Researcher: The target is an acyl carrier protein from Streptomycetaceae: MTDTYDVIRSVLTTTFRIPDDEISPERTLEQLELDSLALAEFALILQERLEVRVDEEHATRATTLAQVTEHLDTLRAQSVTTP

The starting antibody Fv, with heavy (HC) and light (LC) chains each numbered sequentially, is: VH: QVQLVQSGAEVKKPGASVKVSCKGSGYNFIVYEVHWVRQAPGQRLEWIGEILPLRGRAYYNQKFKGRVTLTVDISASTAYMELSSLRSEDTAVYYCARDDLPGSKYPTLTVWGQGTLVTVSS VL: DVVMTQSPLSLPVTPGEPASISCRSSQSLEDSYGYTLLNWYLQKPGQSPQLLIYGASNRASGVPDRFSGSGSGTDFTLKISRVEAEDVGVYYCMQFLQSPYTFGQGTKVEIK

Predicted complex (target, then binder):
Amino acid sequence: MTDTYDVIRSVLTTTFRIPDDEISPERTLEQLELDSLALAEFALILQERLEVRVDEEHATRATTLAQVTEHLDTLRAQSVTTP
Amino acid sequence: QVQLVQSGAEVKKPGASVKVSCKGSGYNFIVYEVHWVRQAPGQRLEWIGEILPLRGRAYYNQKFKGRVTLTVDISASTAYMELSSLRSEDTAVYYCARDDLPGSKYPTLTVWGQGTLVTVSS
Amino acid sequence: DVVMTQSPLSLPVTPGEPASISCRSSQSLEDSYGYTLLNWYLQKPGQSPQLLIYGASNRASGVPDRFSGSGSGTDFTLKISRVEAEDVGVYYCMQFLQSPYTFGQGTKVEIK
Repeated sequence: MTDTYDVIRSVLTTTFRIPDDEISPERTLEQLELDSLALAEFALILQERLEVRVDEEHATRATTLAQVTEHLDTLRAQSVTTP
Repeated sequence: QVQLVQSGAEVKKPGASVKVSCKGSGYNFIVYEVHWVRQAPGQRLEWIGEILPLRGRAYYNQKFKGRVTLTVDISASTAYMELSSLRSEDTAVYYCARDDLPGSKYPTLTVWGQGTLVTVSS
Repeated sequence: DVVMTQSPLSLPVTPGEPASISCRSSQSLEDSYGYTLLNWYLQKPGQSPQLLIYGASNRASGVPDRFSGSGSGTDFTLKISRVEAEDVGVYYCMQFLQSPYTFGQGTKVEIK
């Protein structure tokens, strides 16, 4: 089973080129300095790689990567994808 | 099935440019990076660069010093590599490859195109 | 750039015998989360490279269990427990930690 946080971290480092030592579950979206376009792009990539439907953004400047992980895990539990 | 299909072999003179295409199918083209790698005859594989179609942003091996340009045509699900100011040492097979994240932790190149031979001769 | 060095560069083997290929990197391939970003590829004659091992020790899907990878930090090994005729080709290690991503020189495995 794919670990949601590991996917988040990998996409941030490989695609968004954020240094891996600046990424932790406690970092907020504000601290990562992703602008609104980058956040929209991030959501689309996660939707595809985690096979979830992300239809509404509830994130705020204070939203942490741990909270994003928990939200996506909730969406994954609600989505049924057969391998 | 995930496939990358490249354009056919090319013969070029020194100083010319070549543009190699790589069409992706069987997956959501815009959210996976496409990498370009080359192999001169009898030599090791050499990474050229990468591009994410969604962002249109490319990153390059500095060895090519602005001679390479990576682009995408999203509507055609096709990535392109253009190499200019060709030299005889650019004779190689050029591959495209798609990234993947096996085990969710390990970025790697899993699906490769069939390769495109580019021959540079006078 | 991270330099990847393989040995041996040529490895003639008798079918059914083991083979071992070494790969060294000029710096650690461990990321800040403890993951090792070292891959092994096989390029069979006339073919594109194919993934064998990712993360130093994990077999890719469909790869026979006679292939195994080990190592950490800067020293890595690919082993084939019993070489078969279909295993001939050139084996490459590759680091995927730091751009520009780099490959070893290749080890040509052939049946003698």

Modeller: All structures and binding outcomes here are computed, not measured.

Researcher: What does LC p.Tyr101Arg, in CDR-L3, do?

Modeller: It scores about level with the starting design, which remains the baseline. The tyrosine has no consistent contact with the target. The arginine lands near target Arg17, putting two positive charges together, though at no evident cost.

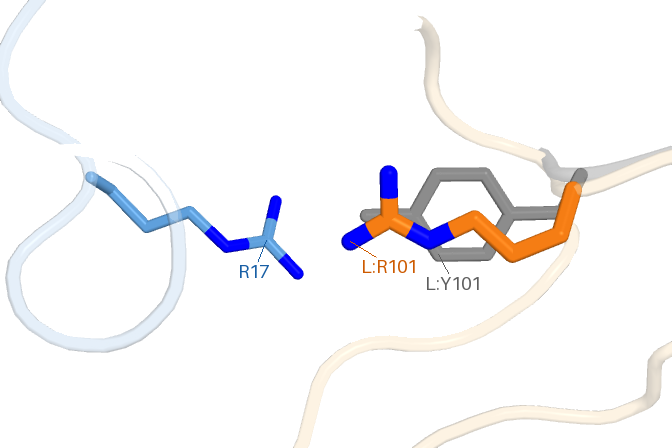
LC p.Tyr101Arg beside target Arg17, with the old side chain gray, the new one orange and the target blue. Only one of the repeated predictions is pictured each time, with dashes for its possible hydrogen bonds; only those that persist from model to model count as bonds in the text.

Researcher: How about HC p.Tyr32Gln/p.Leu54Tyr with LC p.Tyr35Asn?

Modeller: This mutant underperforms in silico. In the baseline, HC Tyr32 in CDR-H1 lies against target Glu48 and Arg49, while HC Leu54 in CDR-H2 covers Glu41, Leu44 and Ile45 on the same target helix. LC Tyr35 in CDR-L1 hydrogen-bonds to target Asp6 and leans on Arg9. The mutant cannot be placed reliably, so its contacts are unknown, and any of the changes could be responsible.

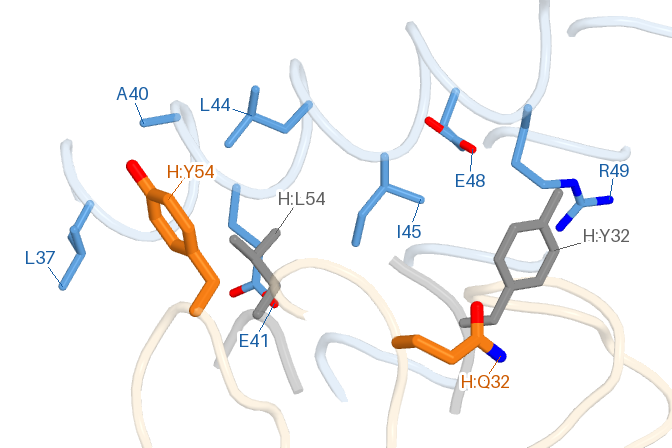
HC p.Tyr32Gln/p.Leu54Tyr with target Glu41, Leu44, Ile45, Glu48 and Arg49.

Researcher: And HC p.Arg55Lys/p.Pro107Ala with LC p.Tyr33Phe?

Modeller: It scores below the baseline. Originally, HC Arg55 rests on target Phe16 and forms a salt bridge with Glu41, and HC Pro107 meets target Thr14. LC Tyr33 lies against target Arg9 and Asp20 and hydrogen-bonds to the Ile23 backbone. Lysine lacks arginine's flat guanidinium group, alanine lacks proline's ring, and phenylalanine lacks the hydroxyl. Each loss might matter, but the mutant's arrangement is too uncertain to tell.

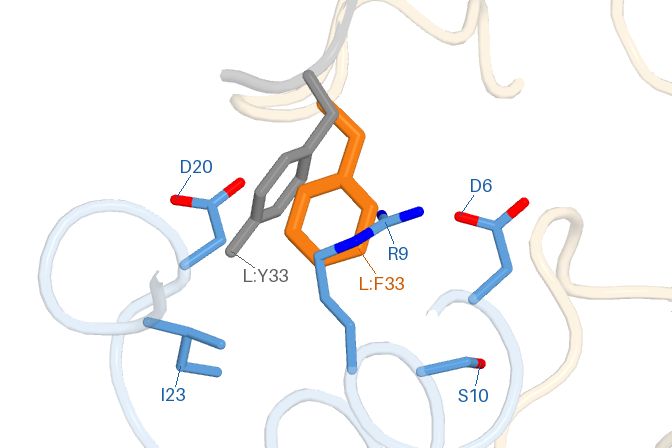
LC p.Tyr33Phe, overlaid on the baseline pose, with target Arg9, Asp20 and Ile23.

Researcher: What happens with HC p.Leu52Ile/p.Arg55Lys/p.Leu101Asn?

Modeller: The modelled interaction gets weaker. HC Leu52 normally touches target Thr15, and HC Leu101 in CDR-H3 sits against target Val7 and Ser10. Isoleucine branches differently, polar asparagine may suit a valine neighbour poorly, and HC Arg55 is again replaced. No dependable pose emerges to separate these possibilities.

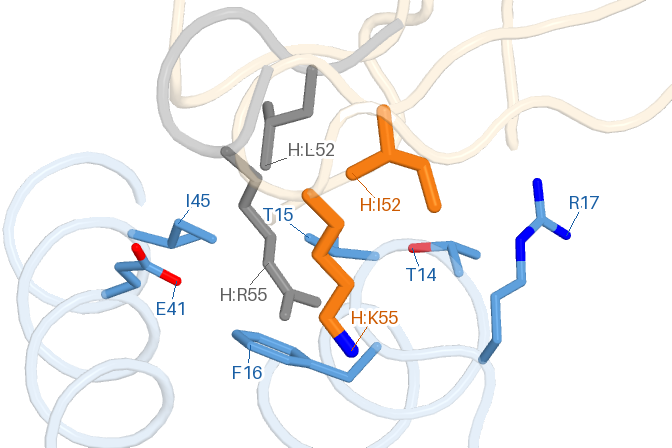
HC p.Leu52Ile/p.Arg55Lys with target Thr15, Phe16 and Glu41.

Researcher: What about HC p.Tyr32Leu alone?

Modeller: It is inferior by the score. The leucine's contacts are unresolved, but this single change shows that the position matters. Tyrosine's broad ring and polar tip probably suit the long, charged side chains of target Glu48 and Arg49 better than a branched hydrocarbon does.

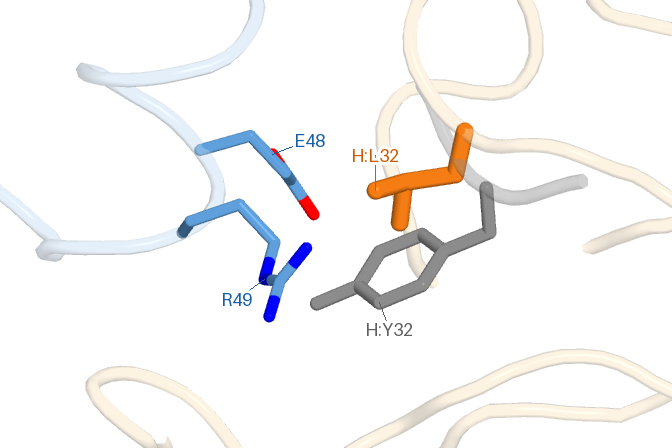
HC p.Tyr32Leu with target Glu48 and Arg49.

Researcher: How does HC p.Asn28His/p.Ser104Glu with LC p.Ser99Tyr fare?

Modeller: It scores below the baseline. Beforehand, HC Asn28 grazes target Glu48, HC Ser104 rests on target Thr2, and LC Ser99 just reaches target Arg17. All the replacements are larger, and the glutamate adds negative charge near an acidic stretch of the target. Crowding or repulsion is plausible, though there is no trustworthy structure to check.

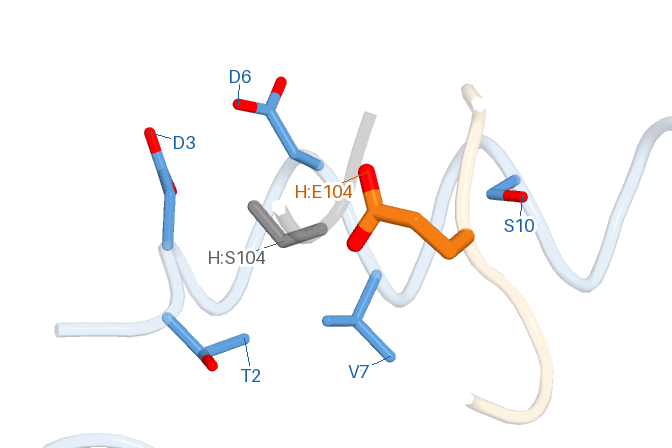
HC p.Ser104Glu, overlaid on the baseline pose, with target Thr2, Asp3 and Asp6.

Researcher: And HC p.Val31Trp/p.Tyr59Phe with LC p.Ser99Ala?

Modeller: That mutant underperforms in silico. HC Val31 nestles against target Leu44, Ile45 and Glu48, with its backbone hydrogen-bonded to Arg49. HC Tyr59 lies along target Arg17, which LC Ser99 brushes. Tryptophan may be too bulky for valine's place, but the binding mode is undetermined and the other changes each remove a hydroxyl.

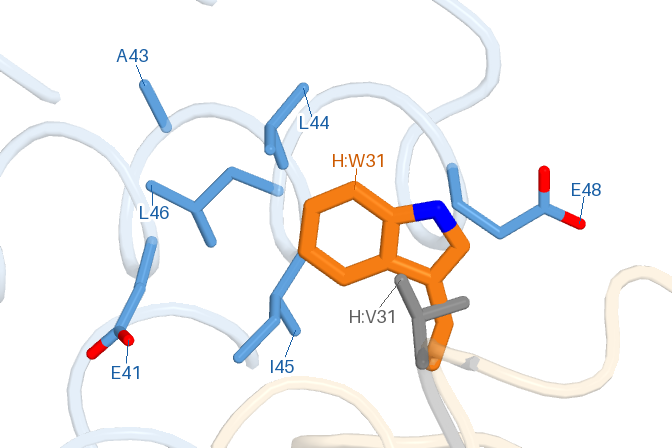
HC p.Val31Trp, overlaid on the baseline pose, with target Leu44, Ile45 and Glu48.

Researcher: What does HC p.Glu33Pro do?

Modeller: It weakens the modelled interaction. This CDR-H1 glutamate only skims target Thr14, Thr15 and Arg49, so lost contacts explain little, and the mutant has no reliable placement. Proline restricts the backbone and removes its amide hydrogen, which could disturb neighbouring HC Val31 and Tyr32.

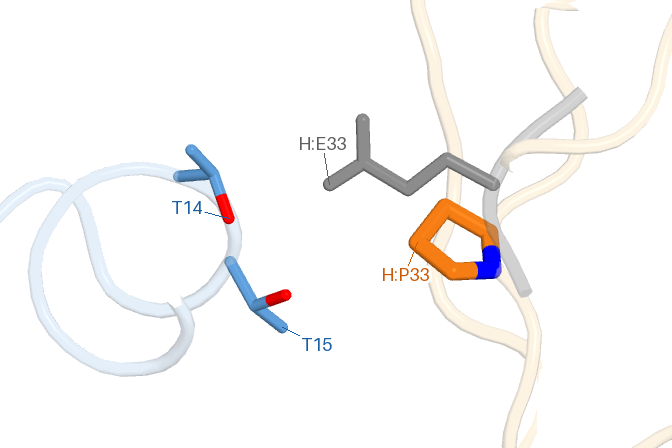
HC p.Glu33Pro with target Thr14 and Thr15.

Researcher: How about LC p.Asp31Asn/p.Tyr35His/p.Ser99Asp?

Modeller: It outperforms the starting design in silico and becomes the baseline. LC Asp31 sits near the like-charged target Asp20, whereas neutral asparagine touches it lightly without that repulsion. LC Asp99 turns a glancing contact with target Arg17 into a salt bridge. LC His35 gives up tyrosine's hydrogen bond and packing and only grazes target Asp6. Better charge matching is a likely explanation, though no change is isolated.

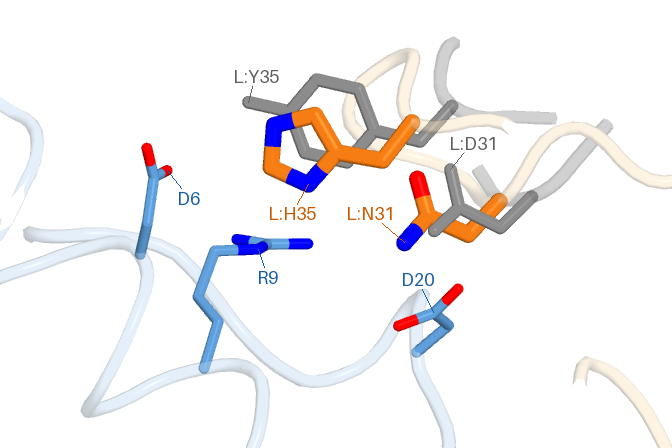
LC p.Asp31Asn/p.Tyr35His with target Asp6, Arg9 and Asp20.

Researcher: What comes of HC p.Ser104Gly with LC p.His35Tyr/p.Asp99Ser?

Modeller: The score is essentially unchanged, so the baseline stays. The Fv shifts on the target, and neither restored LC residue holds a contact, so LC position 99 loses its salt bridge. HC position 104 trades contact with target Asp3 for a backbone hydrogen bond to Ser10, and HC Leu101 reaches target Glu48. These gains may offset the losses.

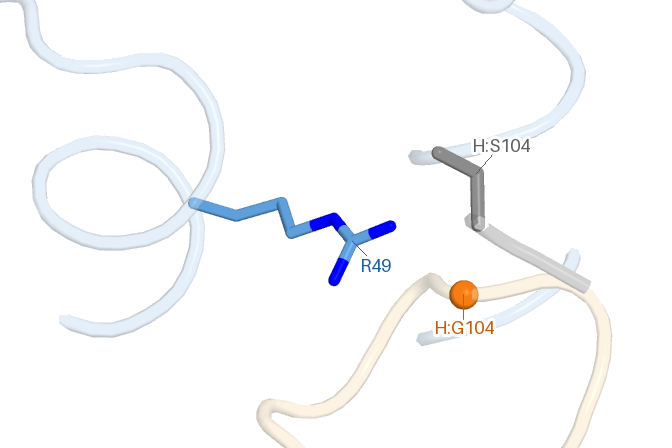
HC p.Ser104Gly with target Arg49, the baseline binder overlaid on the mutant's pose.

Researcher: And LC p.Phe96Met?

Modeller: It scores on a par with the baseline and is not kept. Neither side chain at this CDR-L3 position engages the target consistently, which fits a neutral exchange of hydrophobic residues.

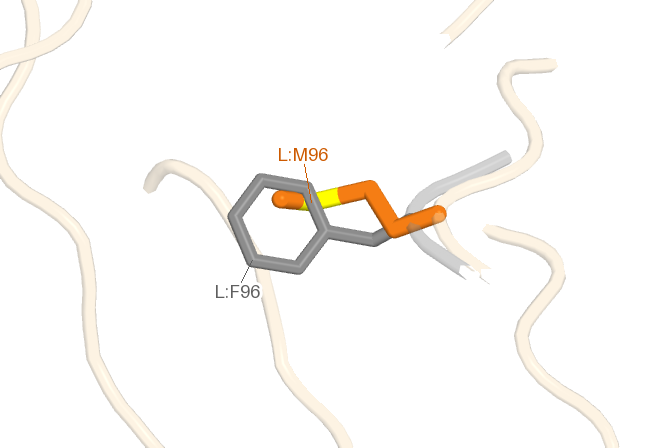
LC p.Phe96Met, with no target residue near enough to draw.

Researcher: What does HC p.Glu33Leu do?

Modeller: It scores far above the baseline and is carried forward. The glutamate, which in this baseline hydrogen-bonds to target Thr15, gives way to a leucine that merely brushes Thr14 and Thr15. Elsewhere, hydrogen bonds appear from the HC Ser104 backbone to target Ser10 and from LC His35 to target Arg9.

Leucine's own contacts hardly explain so large a gain. Burying a charge may cost more in lost hydration than a hydrogen bond repays. Proline also removes that charge, but leucine presumably does so without straining the backbone.

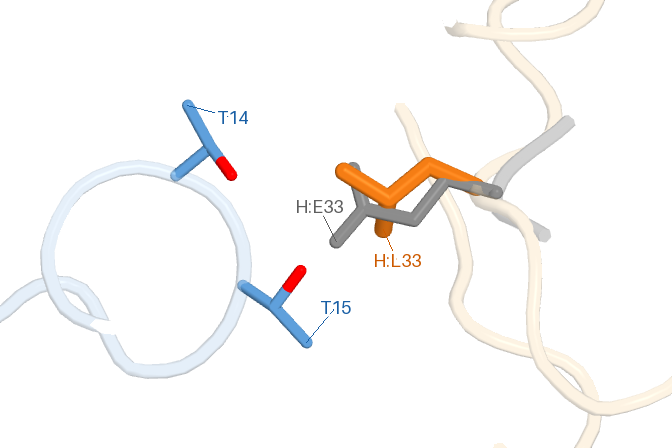
HC p.Glu33Leu with target Thr14 and Thr15.

Researcher: How does HC p.Ala58Thr with LC p.Leu37Arg/p.Asp99Ser compare?

Modeller: It is far inferior by the score. HC position 58 and LC position 37 make no lasting target contact before or after, while LC Ser99 cannot keep the salt bridge to target Arg17. CDR-H3 is affected too: HC Asp99 loses its bridge to target Arg49, HC Pro107 leaves target Thr14, and HC Leu101 exchanges target Ser10 for Arg49. Indirect disturbance of that loop may contribute.

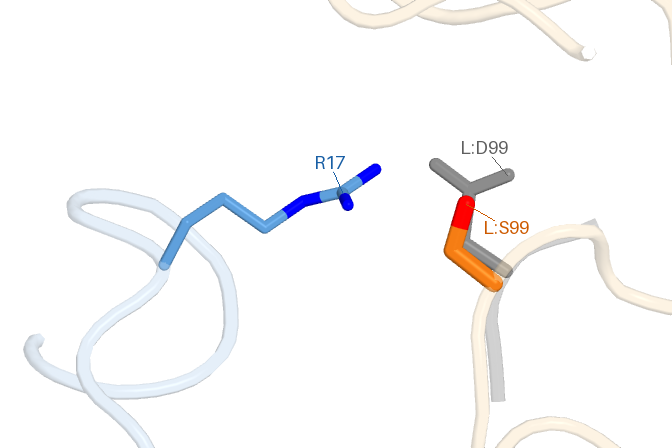
LC p.Asp99Ser with target Arg17.

Researcher: What about HC p.Tyr32Asp/p.Leu54Ala/p.Arg55Val?

Modeller: The modelled interaction gets much weaker. In the baseline, HC Tyr32 both packs against and hydrogen-bonds to target Glu48, HC Leu54 covers target Glu41 and Leu44, and HC Arg55 pairs with that same Glu41. No credible pose remains. Aspartate could repel target Glu48, alanine offers less hydrophobic surface, and valine cannot form a salt bridge.

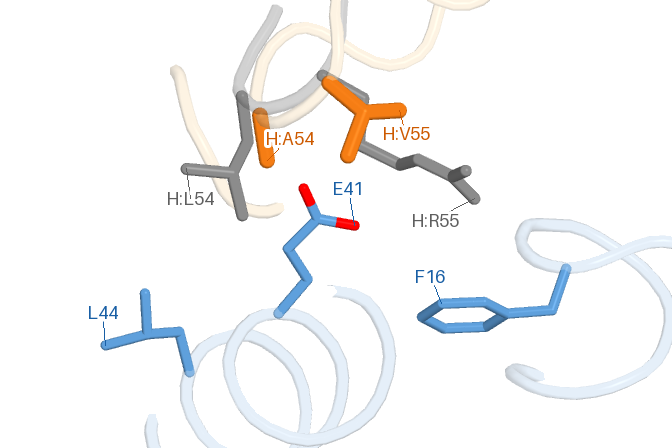
HC p.Leu54Ala/p.Arg55Val, overlaid on the baseline pose, with target Phe16, Glu41 and Leu44.

Researcher: And HC p.Leu54Asn with LC p.Asn31Tyr/p.Ser32Lys?

Modeller: This mutant underperforms heavily in silico. Beforehand, LC Asn31 lightly touches target Arg9 and Asp20, and LC Ser32 skims target Asp20 and Asp21. Lysine might seem suited to those acids, but the larger residues could crowd CDR-L1, while HC Asn54 offers a polar group to hydrophobic target Leu44. With the new contacts unresolved, the cause stays open.

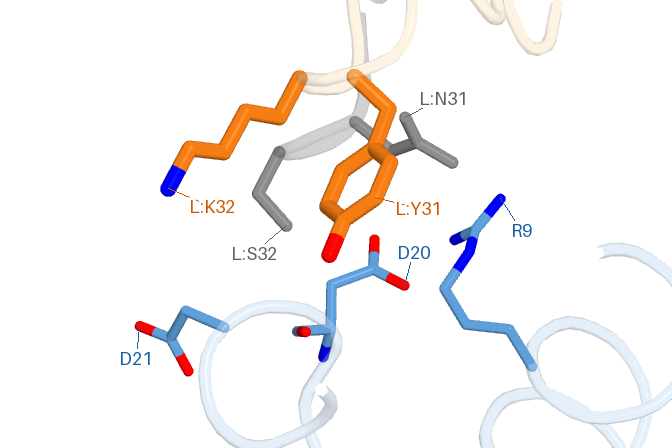
LC p.Asn31Tyr/p.Ser32Lys, overlaid on the baseline pose, with target Arg9, Asp20 and Asp21.

Researcher: What happens with HC p.Asp99Ala/p.Gly103Asp/p.Ser104Gly?

Modeller: It is superior by the score, and these CDR-H3 changes all enter the baseline. HC Ala99 loses the salt bridge to target Arg49, and HC Asp103 gains a faint contact with target Thr2. HC Gly104 drops serine's contact with that threonine but keeps the backbone hydrogen bond to target Ser10. HC Lys105 also loses its bridge to target Asp6. The contacts do not explain the improvement.

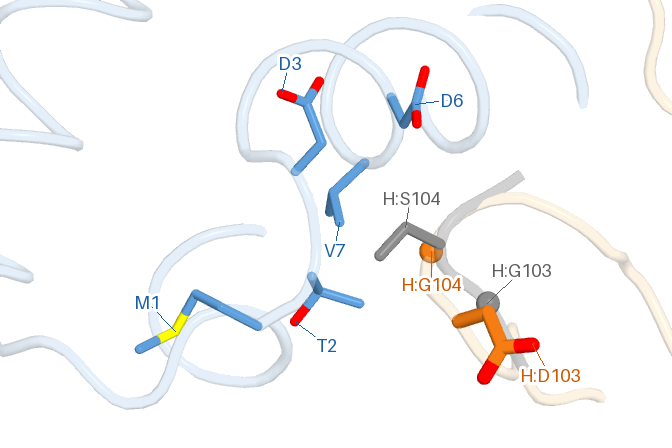
HC p.Gly103Asp/p.Ser104Gly with target Thr2, Asp3, Asp6 and Val7.

Researcher: How about HC p.Asn28Ile/p.Gly104Leu with LC p.Tyr33Arg?

Modeller: It scores far below the baseline, despite new contacts. HC Ile28 settles against target Glu48, and HC Leu104 meets target Thr2, Val7 and Arg49 in place of glycine's bond to Ser10. LC Arg33 forms salt bridges with target Asp6 and Asp20 and hydrogen bonds to Ser10 and the Asp6 backbone, but presses a positive charge against Arg9, where tyrosine is neutral.

Meanwhile, HC Leu101 leaves target Val7, HC Lys105 leaves target Asp6, and LC Ser32 loses its backbone bond to target Asp20. Repulsion and these losses may outweigh the additions.

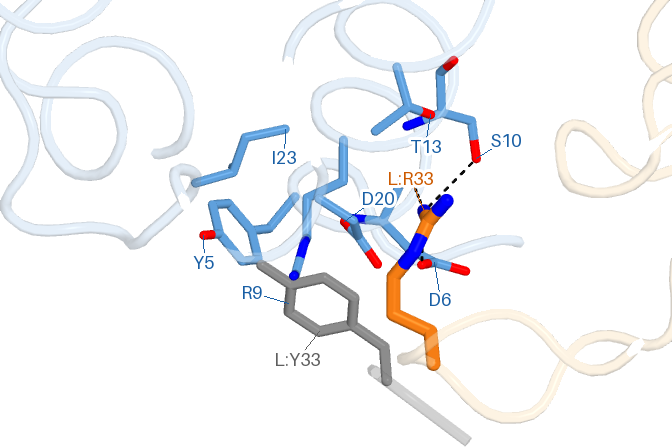
LC p.Tyr33Arg with target Asp6, Arg9, Ser10 and Asp20.

Researcher: Which design is best overall?

Modeller: The one carrying HC p.Glu33Leu/p.Asp99Ala/p.Gly103Asp/p.Ser104Gly and LC p.Asp31Asn/p.Tyr35His/p.Ser99Asp. It far outperforms the start in silico, with a confidently predicted interface. Its sequence is: VH: QVQLVQSGAEVKKPGASVKVSCKGSGYNFIVYLVHWVRQAPGQRLEWIGEILPLRGRAYYNQKFKGRVTLTVDISASTAYMELSSLRSEDTAVYYCARADLPDGKYPTLTVWGQGTLVTVSS VL: DVVMTQSPLSLPVTPGEPASISCRSSQSLENSYGHTLLNWYLQKPGQSPQLLIYGASNRASGVPDRFSGSGSGTDFTLKISRVEAEDVGVYYCMQFLQDPYTFGQGTKVEIK

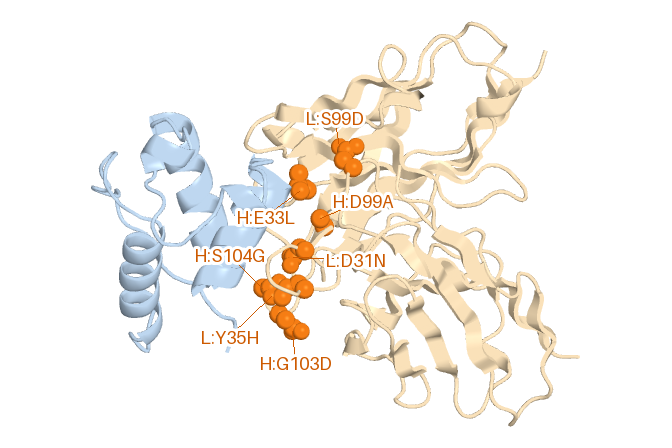
The final complex, with the target pale blue, the binder pale orange and side chains that differ from the start as orange spheres.

Researcher: So what does this target want from a binder?

Modeller: Along the target helix from Glu41 to Arg49, the predictions favor aliphatic HC Val31 and Leu54 over its hydrophobic patch, with aromatic HC Tyr32 and positive HC Arg55 meeting its charged residues.

Around target Thr14 and Thr15, they favor nonpolar HC Leu33, Leu52 and Pro107, with HC Leu33 the only gain traced to a single change. Target Arg17 is served by the acids HC Glu50 and LC Asp99 and the ring of HC Tyr59.

The target helix spanning Asp6 to Ser10 takes packing from HC Leu101 and Lys105 and a backbone hydrogen bond from a small residue at HC position 104. Near target Arg9 and Asp20, the favored residues are neutral and polar: LC Asn31, Ser32 and Tyr33.

The predictions argue against glutamate or proline at HC position 33 and leucine at HC position 32. More tentatively, since those changes come in groups, they discourage replacing HC Leu54 or Arg55, adding bulk at HC positions 31 and 104, and putting positive charge at LC positions 32 and 33, even where it brings new salt bridges.